# Tuning a nanobody against a biotin-carrier surface

One lysine, flanked by two methionines, stands out on this target: acetyl-CoA carboxylase from bacteria, shown here as what may be a single domain of the enzyme. In the working enzyme, a lysine in this setting carries the biotin cofactor.

The binder is a nanobody, and both chains are numbered sequentially as shown. Every structure and every binding outcome below was computed, not measured.

Target sequence: MATVKASMAGTVWKIVVAEGEQVTAGQDVAILESMKMEIPIAAEEDGVVTKIIANEGDFINVDDDILEIE

Starting binder sequence: EVQLVESGGGVVQPGGSLRLSCAASGSTFTIFVSAWYRQAPGKQRELVALILSTGRTNSADSVKGRFTISRVNAKDTVYLQMNSLRPEDTALYYCYMYVRVRGRPRQYWGQGTLVTVSS

Predicted complex (target, then binder):
């Protein structure tokens, strides 16, 4: 199990994957908005998305969990 | 493996200037986002400025017009030029990079460099 975490403080602009979806390492899974710029967040490992923790529109801090992959 | 080393911190008088440097070294990597954070005593760590791989930059409202982030692509070095320093800018300043190492995203933090603005 791996957790994808926020790289910086901001707002979750998009979650671009769904629970149950297969992802590969380096694949974008979320986009944050920070300082008016879009910051793609990528999966660190291959796996299946098991849980989406942060929702679109949520404010999030660096190192907060966005989703889980197994 | 990537390491970030900050330098350039120190003690300056109000109104002074400092330039912080952050050198990245180690395995082959591609920098996606570089940033400077700071943490003052008793406060949460806050994002000060960021620069994207495209060259787009922005900074926090509290430092806008005074601090400028820049990058030397050939050296994987990021700078924070700090002008018109105020006592409230006193903090430990951290370099941060979000990079790709062999296709995998990785996040790296430096150990921090102390900036003290005091007369």
């Amino acid at each position: 199990m791996a957790t994808v975490k926020a790289s910086m403080a901001g707002t979750v602009w998009k979650i671009v994957v769904a629970e149950g979806e297969q992802v590969t390492a380096g694949q974008d899974v979320a986009i944050l908005e920070s300082m008016k710029m879009e910051i793609p967040i990528a999966a660190e490992e291959d796996g299946v998305v098991t849980k989406i923790i942060a929702n679109e529109g949520d404010f999030i801090n660096v190192d907060d969990d966005i989703l889980e992959i197994e | 493996e990537v390491q970030l080393v900050e330098s350039g911190g120190g003690v300056v008088q109000p109104g002074g200037s400092l330039r912080l440097s952050c050198a990245a070294s180690g395995s082959t990597f591609t920098i996606f986002v570089s940033a400077w954070y700071r943490q003052a005593p008793g406060k949460q760590r806050e994002l000060v400025a960021l620069i994207l791989s495209t060259g787009r930059t922005n900074s926090a409202d509290s430092v806008k017009g005074r601090f400028t982030i820049s990058r030397v692509n050939a050296k994987d070095t990021v700078y924070l030029q700090m002008n018109s320093l105020r006592p409230e800018d006193t903090a430990l300043y951290y370099c941060y990079m979000y990079v790709r190492v062999r296709g995998r995203p990785r996040q790296y933090w430096g150990q921090g460099t102390l900036v003290t603005v005091s007369s």

The lysine is the target's K36, between M35 and M37. Around it lie greasy residues (M8, I39, P40), small ones (S7, A42, A43) and acids (E44, E45, D63). In the starting model, the binder's CDR1 residue V33 rested on M8 and I39, and its CDR2 residues L50 and L52 covered the methionines. From CDR3, Y96 and Y98 met S7, while R104 and P105 reached the stretch from A42 to E44. This was the first template. Each variant below was compared with the template of its moment.

## Y96→S + Y98→L

Once Y96→S + Y98→L was made, the binder was predicted to grip the target more loosely than the template did, so the template stayed. Both tyrosines sit in CDR3. Y96 had packed against the target's S7 and hydrogen-bonded to its backbone; Y98 had also packed on S7, while its side chain bonded to the backbone of A42. The replacements could not be placed reliably. Neither serine nor leucine offers an aromatic ring, which may have cost contact here.

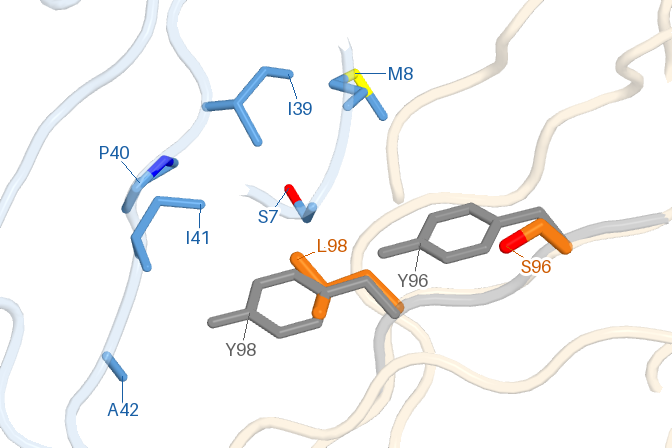
Close-up of Y98→L and Y96→S, old side chains gray and new ones orange, laid onto the earlier pose, with target residues S7, M8, I39, P40, I41 and A42 in blue. In every panel, a dashed line is a polar contact in that particular model; the description keeps to bonds found in a majority of the models.

## V33→H + Y96→H

Given V33→H + Y96→H, the variant was expected to surpass the template by a wide margin, and it became the new template. In CDR1, V33 had packed on the target's M8 and I39; H33 kept M8 and gained a hydrogen bond with S7. In CDR3, H96 still packed on S7 and added V62, but gave up the tyrosine's backbone bond. Elsewhere, the binder's Y37 and Q107 gained bonds to the backbones of A9 and A6, L50 reached S34, and R100 lost its links to G26 and D28. Histidine's polarity beside S7 may have helped, though the two changes were not separated.

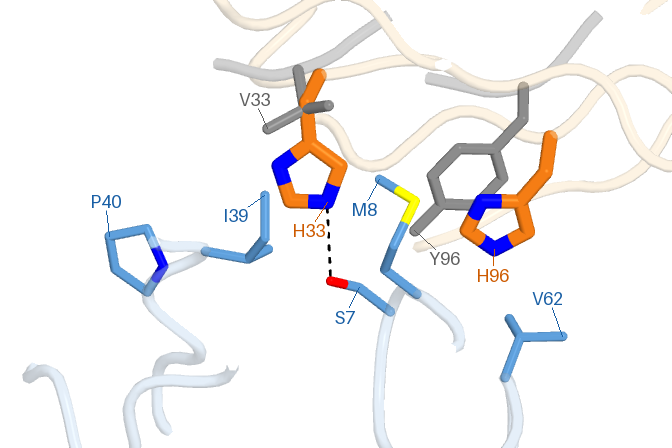
Close-up of V33→H and Y96→H, with target residues S7, M8, I39, P40 and V62.

## N58→S + Y98→S

Versus the template, the N58→S + Y98→S variant was probably much the weaker binder, and it was set aside. N58, in CDR2, had packed on the target's M35 and bonded to its backbone through its side chain. Y98 had held S7 and the backbone of A42. No dependable arrangement emerged for either serine. The loss of the tyrosine's ring is a plausible cause, but the pairing leaves the share of N58→S unknown.

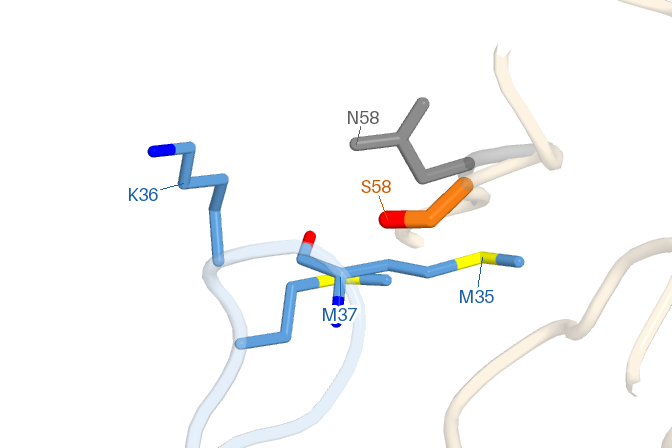
Close-up of N58→S, laid onto the earlier pose, with target residues M35, K36 and M37.

## R104→V + Q107→N

The modelled effect of R104→V + Q107→N on target engagement was a reduction relative to the template, which was kept. R104, in CDR3, had packed on the target's A25, bonded to the backbone of E44 and formed a salt bridge with E45. V104 only packed on E44. Nearby, N107 kept Q107's packing on S7 but lost its bond to the backbone of A6. Valine has no charge to pair with E45, which probably contributed.

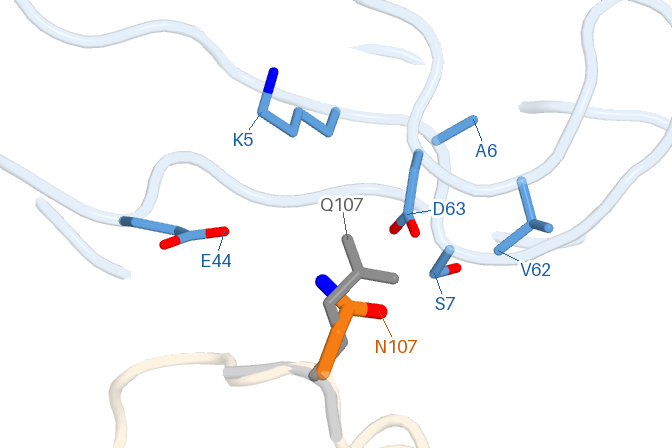
Close-up of Q107→N, with target residues K5, A6, S7, E44, V62 and D63.

## H96→E + P105→Y

Against the target, H96→E + P105→Y was predicted to make for a much worse binder, and the template did not change. H96 had packed on the target's S7 and V62, and P105, also in CDR3, on A42, A43 and E44. Neither new side chain settled into a trustworthy position. The glutamate would have set a negative charge against the greasy V62, a likely handicap; whether the bulkier tyrosine at 105 also hurt cannot be told from this pair.

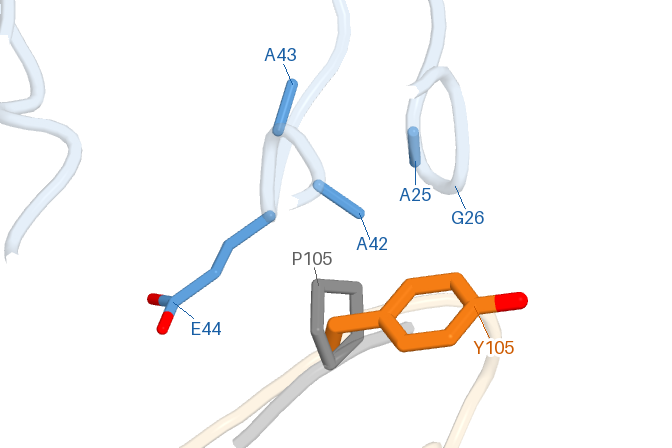
Close-up of P105→Y, with target residues A25, G26, A42, A43 and E44.

## L52→F + R100→I

Once L52→F + R100→I was made, the binder was predicted to grip the target far more loosely than the template did, and neither change was kept. L52, in CDR2, had packed on the target's M37. R100, in CDR3, had only grazed G26, D28 and A42. The model gave no firm position for either replacement. Phenylalanine is bulkier than leucine and may have fitted poorly against M37, although R100→I could have contributed.

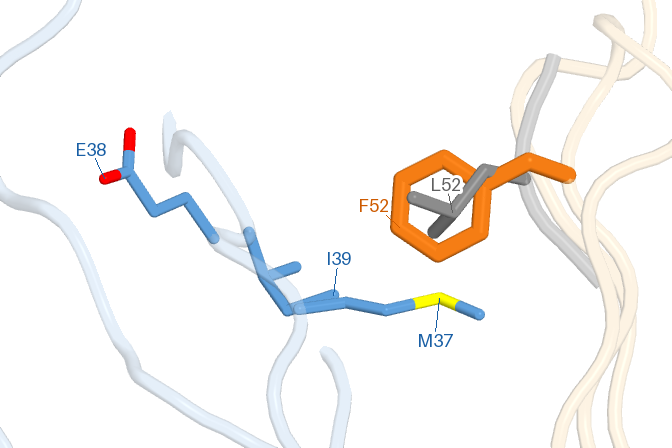
Close-up of L52→F, with target residues M37, E38 and I39.

## H96→Y + Q107→E

Given H96→Y + Q107→E, the variant was expected to fall well short of the template, which remained in place. The first change restored the starting tyrosine, replacing a histidine that had packed on the target's S7 and V62. The second replaced a glutamine that had packed on S7 and bonded to the backbone of A6. The new contacts could not be modelled with confidence. A glutamate at 107 would add negative charge to a neighborhood containing the target's E44 and D63, so repulsion is one possible reason.

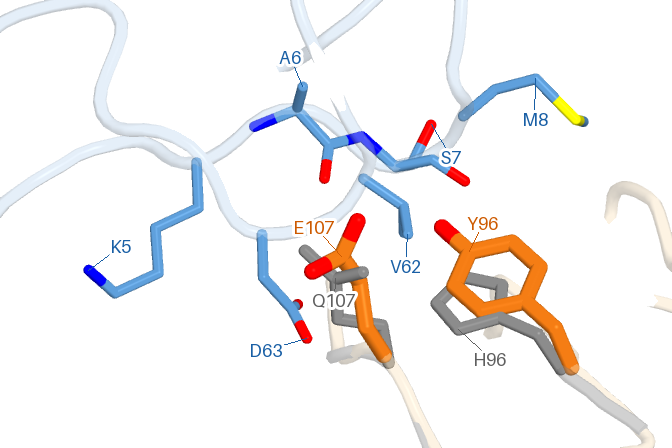
Close-up of Q107→E and H96→Y, laid onto the earlier pose, with target residues K5, A6, S7, M8, V62 and D63.

## N58→R + Y98→R

Versus the template, the N58→R + Y98→R variant was probably much the weaker binder, and it went no further. N58 had packed on the target's M35 and bonded to its backbone; Y98 had packed on S7 and bonded to the backbone of A42. Neither arginine found a well-defined place. At 98, a charged, flexible side chain replaced an aromatic one, which may explain part of the loss, but the effect of N58→R was not isolated.

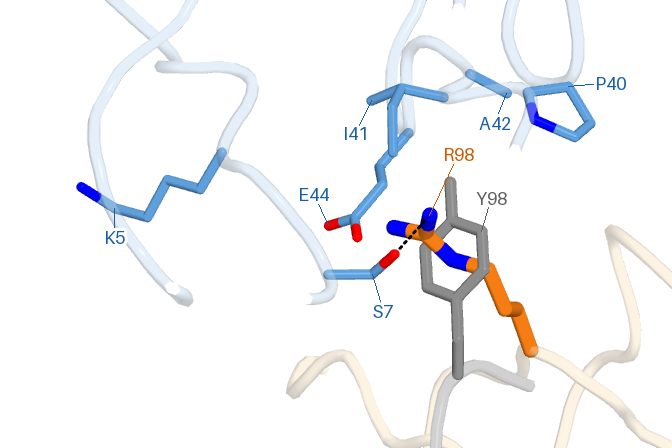
Close-up of Y98→R, with target residues K5, S7, P40, I41, A42 and E44.

## T57→S + N58→G

The modelled effect of T57→S + N58→G on target engagement was an improvement relative to the template, and both changes were carried forward. These neighbors sit in CDR2. Residue 57 made only slight contact with the target's M37 before and after. N58 had packed on M35 and bonded to its backbone, whereas G58 merely skimmed M35 and M37. The binder therefore gave up visible contact yet was predicted to do better, and the contacts do not explain why.

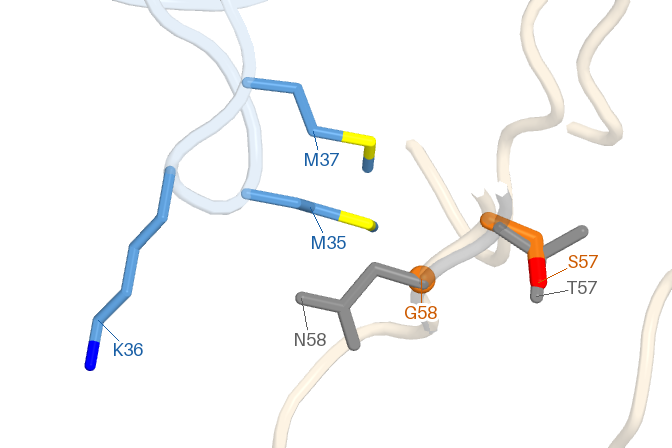
Close-up of N58→G and T57→S, with target residues M35, K36 and M37.

## L50→A + R106→K

Against the target, L50→A + R106→K was predicted to make for a better binder, and it became the template. L50, in CDR2, had packed on the target's M8, S34, M35 and M37; A50 kept only M8. In CDR3, R106 had formed a salt bridge with E45, while K106 had no lasting contact. The binder's A35 also lost its packing on M8. Here too the listed contacts point the other way, so the gain remains unexplained, and neither change can claim it.

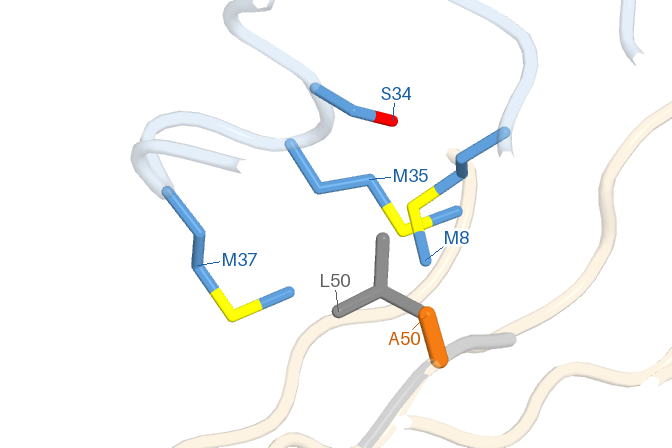
Close-up of L50→A, with target residues M8, S34, M35 and M37.

## K106→R + Q107→R

Once K106→R + Q107→R was made, the binder was predicted to grip the target about as tightly as the template did, so the template was retained. R106 did no more than brush the target's E44. Q107 had packed on S7 and bonded to the backbones of K5 and A6; R107 packed on K5 and S7 and formed salt bridges with E44 and D63. The new charge pairs may simply have offset the lost hydrogen bonds.

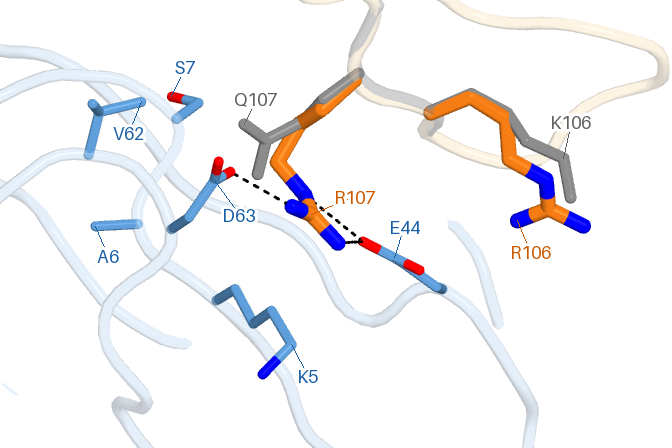
Close-up of Q107→R and K106→R, with target residues K5, A6, S7, E44, V62 and D63.

## H33→Y + L52→I + Y98→Q

Given H33→Y + L52→I + Y98→Q, the variant was expected to fall well short of the template, which stayed. Y33 still packed on the target's M8 and I39 and gained a bond to the backbone of P40, but lost H33's contacts with S7. I52 kept M37 and lost I39. Q98 bonded with S7 but no longer packed there or reached A42. The binder's Q107 also lost its backbone bonds to K5 and A6. Losing the aromatic ring at 98 may have mattered, but three changes were mixed.

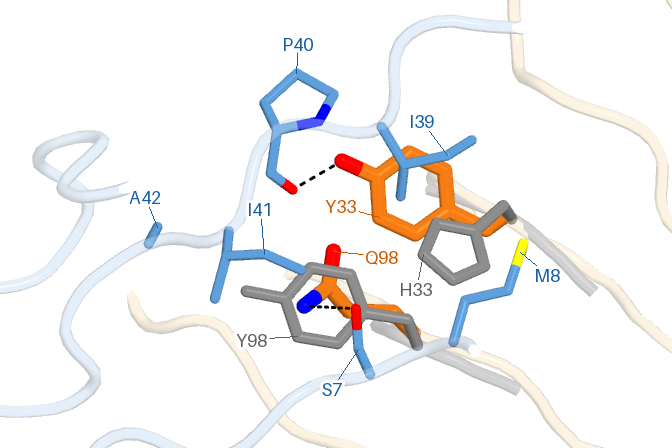
Close-up of H33→Y and Y98→Q, with target residues S7, M8, I39, P40, I41 and A42.

## F32→L + K106→R + Q107→R

Versus the template, the F32→L + K106→R + Q107→R variant was probably the stronger binder, and it became the new template. Again R107 packed on the target's K5 and S7 and paired with E44 and D63, while R106 barely reached E44. The arginine pair alone had been predicted to match this same template, so F32→L appears to have tipped the balance. Yet residue 32, in CDR1, had no steady target contact before or after, and the contacts offer no explanation.

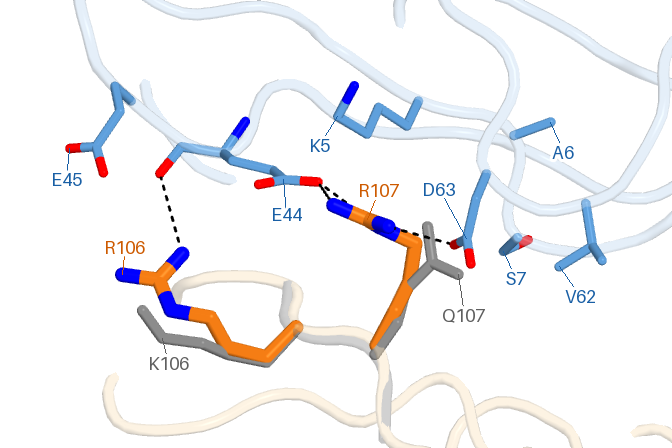
Close-up of Q107→R and K106→R, with target residues K5, A6, S7, E44, E45, V62 and D63.

## A35→L + L52→G + R104→Q

The modelled effect of A35→L + L52→G + R104→Q on target engagement was a large reduction relative to the template, which was kept. A35, in CDR1, had lightly touched the target's M8. L52 had packed on M37 and I39, and R104 had packed on A25, bonded to the backbone of E44 and paired with E45. None of the new side chains could be positioned with assurance. Glutamine cannot replace arginine's charge opposite E45, one likely cost among three changes.

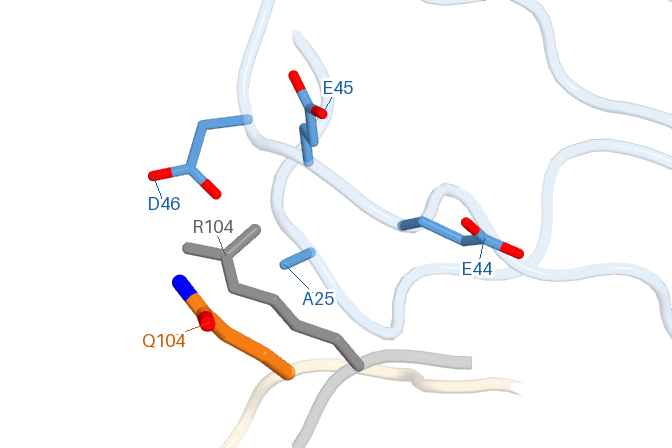
Close-up of R104→Q, with target residues A25, E44, E45 and D46.

## S34→D + R107→D

Against the target, S34→D + R107→D was predicted to make for a much worse binder, and it was dropped. S34, in CDR1, had hardly met the target's M8, and D34 had no stable contact. R107 had packed on K5 and S7 and paired with E44 and D63; D107 instead sat near D63 with the same charge. The binder's H96 lost its packing on S7 and V62, and Y98 its bond to A42. Repulsion between D107 and D63 is a reasonable explanation.

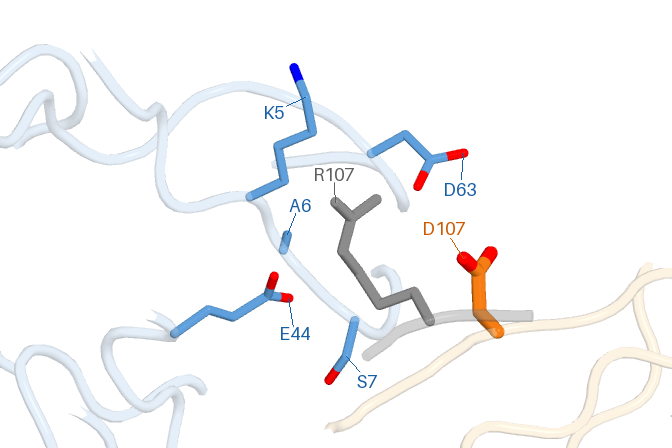
Close-up of R107→D, with target residues K5, A6, S7, E44 and D63.

## L52→P + Y98→L

Once L52→P + Y98→L was made, the binder was predicted to grip the target far more loosely than the template did, and the template held. P52 kept the target's M37 but lost I39. L98 still packed on S7 without the bond to the backbone of A42. The binder's H33 gained a bond to the backbone of S7, but R56 lost its packing on M37 and P105 its packing on A42 and A43. Leucine cannot form the tyrosine's side-chain hydrogen bond, which may have contributed.

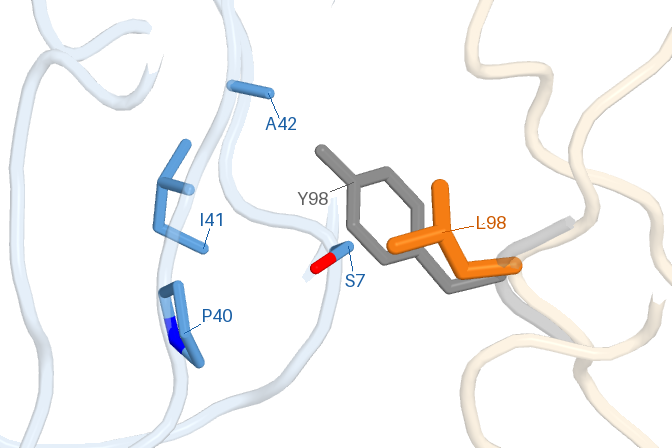
Close-up of Y98→L, with target residues S7, P40, I41 and A42.

## H33→F + R56→N

Given H33→F + R56→N, the variant was expected to fall well short of the template, and neither change was adopted. F33 kept H33's packing on the target's S7, M8 and I39 but lost the hydrogen bond with S7. In CDR2, N56 still packed on M37 but lost R56's bond to the backbone of K36. Phenylalanine has the ring but not histidine's polarity, which may be part of the answer; the share of R56→N is unknown.

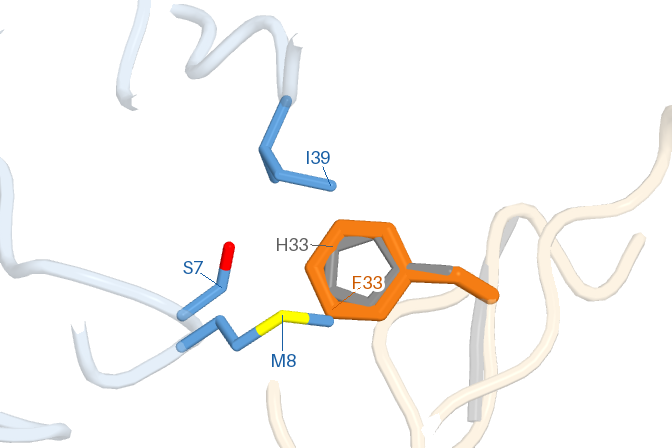
Close-up of H33→F, with target residues S7, M8 and I39.

## L52→I + S59→A + R107→P

Versus the template, the L52→I + S59→A + R107→P variant was probably the weaker binder, and it was not carried forward. I52 kept the target's M37 but lost I39. Residue 59, in CDR2, touched M35 only lightly either way. P107 grazed E44, where R107 had packed on K5 and S7 and paired with E44 and D63. The binder's R106 gained a salt bridge with E44. Proline's lack of charge at 107 probably hurt, though L52→I may have added to it.

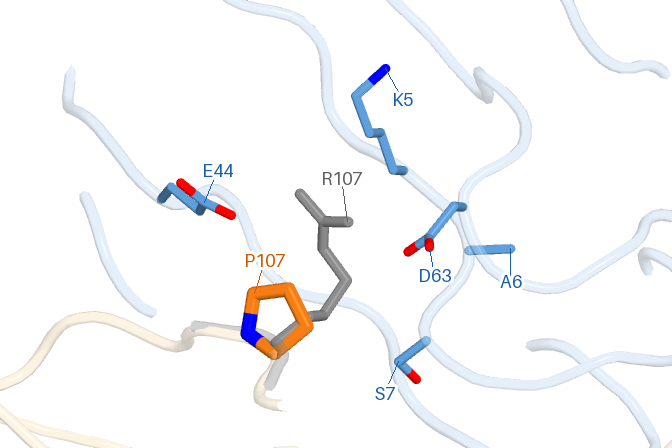
Close-up of R107→P, with target residues K5, A6, S7, E44 and D63.

## The final design

The best design overall was the variant that brought in F32→L with the arginines at 106 and 107. It was predicted to bind far better than the starting nanobody.

Final binder sequence: EVQLVESGGGVVQPGGSLRLSCAASGSTFTILHSAWYRQAPGKQRELVAAILSTGRSGSADSVKGRFTISRVNAKDTVYLQMNSLRPEDTALYYCHMYVRVRGRPRRYWGQGTLVTVSS

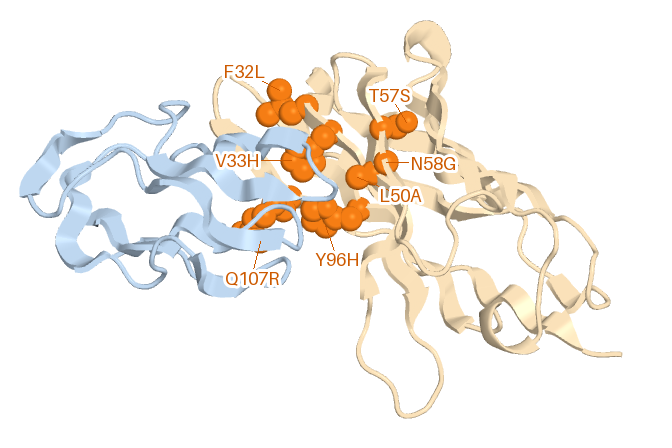
The whole final complex, target pale blue and binder pale orange, with side chains that differ from the start shown as orange spheres.

## What this target wants from a binder

The predictions favor a polar aromatic residue against the target's S7. Histidine at binder position 33 can bond with S7 while packing on M8 and I39; tyrosine and phenylalanine there came with losses, always alongside other changes. Histidine at 96 likewise appeared in the improved designs, while glutamate and a return to tyrosine appeared in poorer ones.

Tyrosine at 98 looks best left alone. Serine, leucine, arginine and glutamine all accompanied losses, though never as single changes. Leucine at 52 suits M37 and I39, and phenylalanine, isoleucine, glycine and proline all arrived with weaker predictions, again in combinations.

The acidic edge calls for positive charge. Arginine at 104 answers E45, and arginine at 107 answers E44 and D63. Negative charge at 107 is best avoided, as is losing the arginine at 104. Proline at 105 fits beside A42 and A43, and the one larger replacement tried there came with a loss.

More contact is not always better. Glycine at 58, alanine at 50 and leucine at 32 came with predicted gains that their contacts do not explain, so they are better treated as observations than as rules.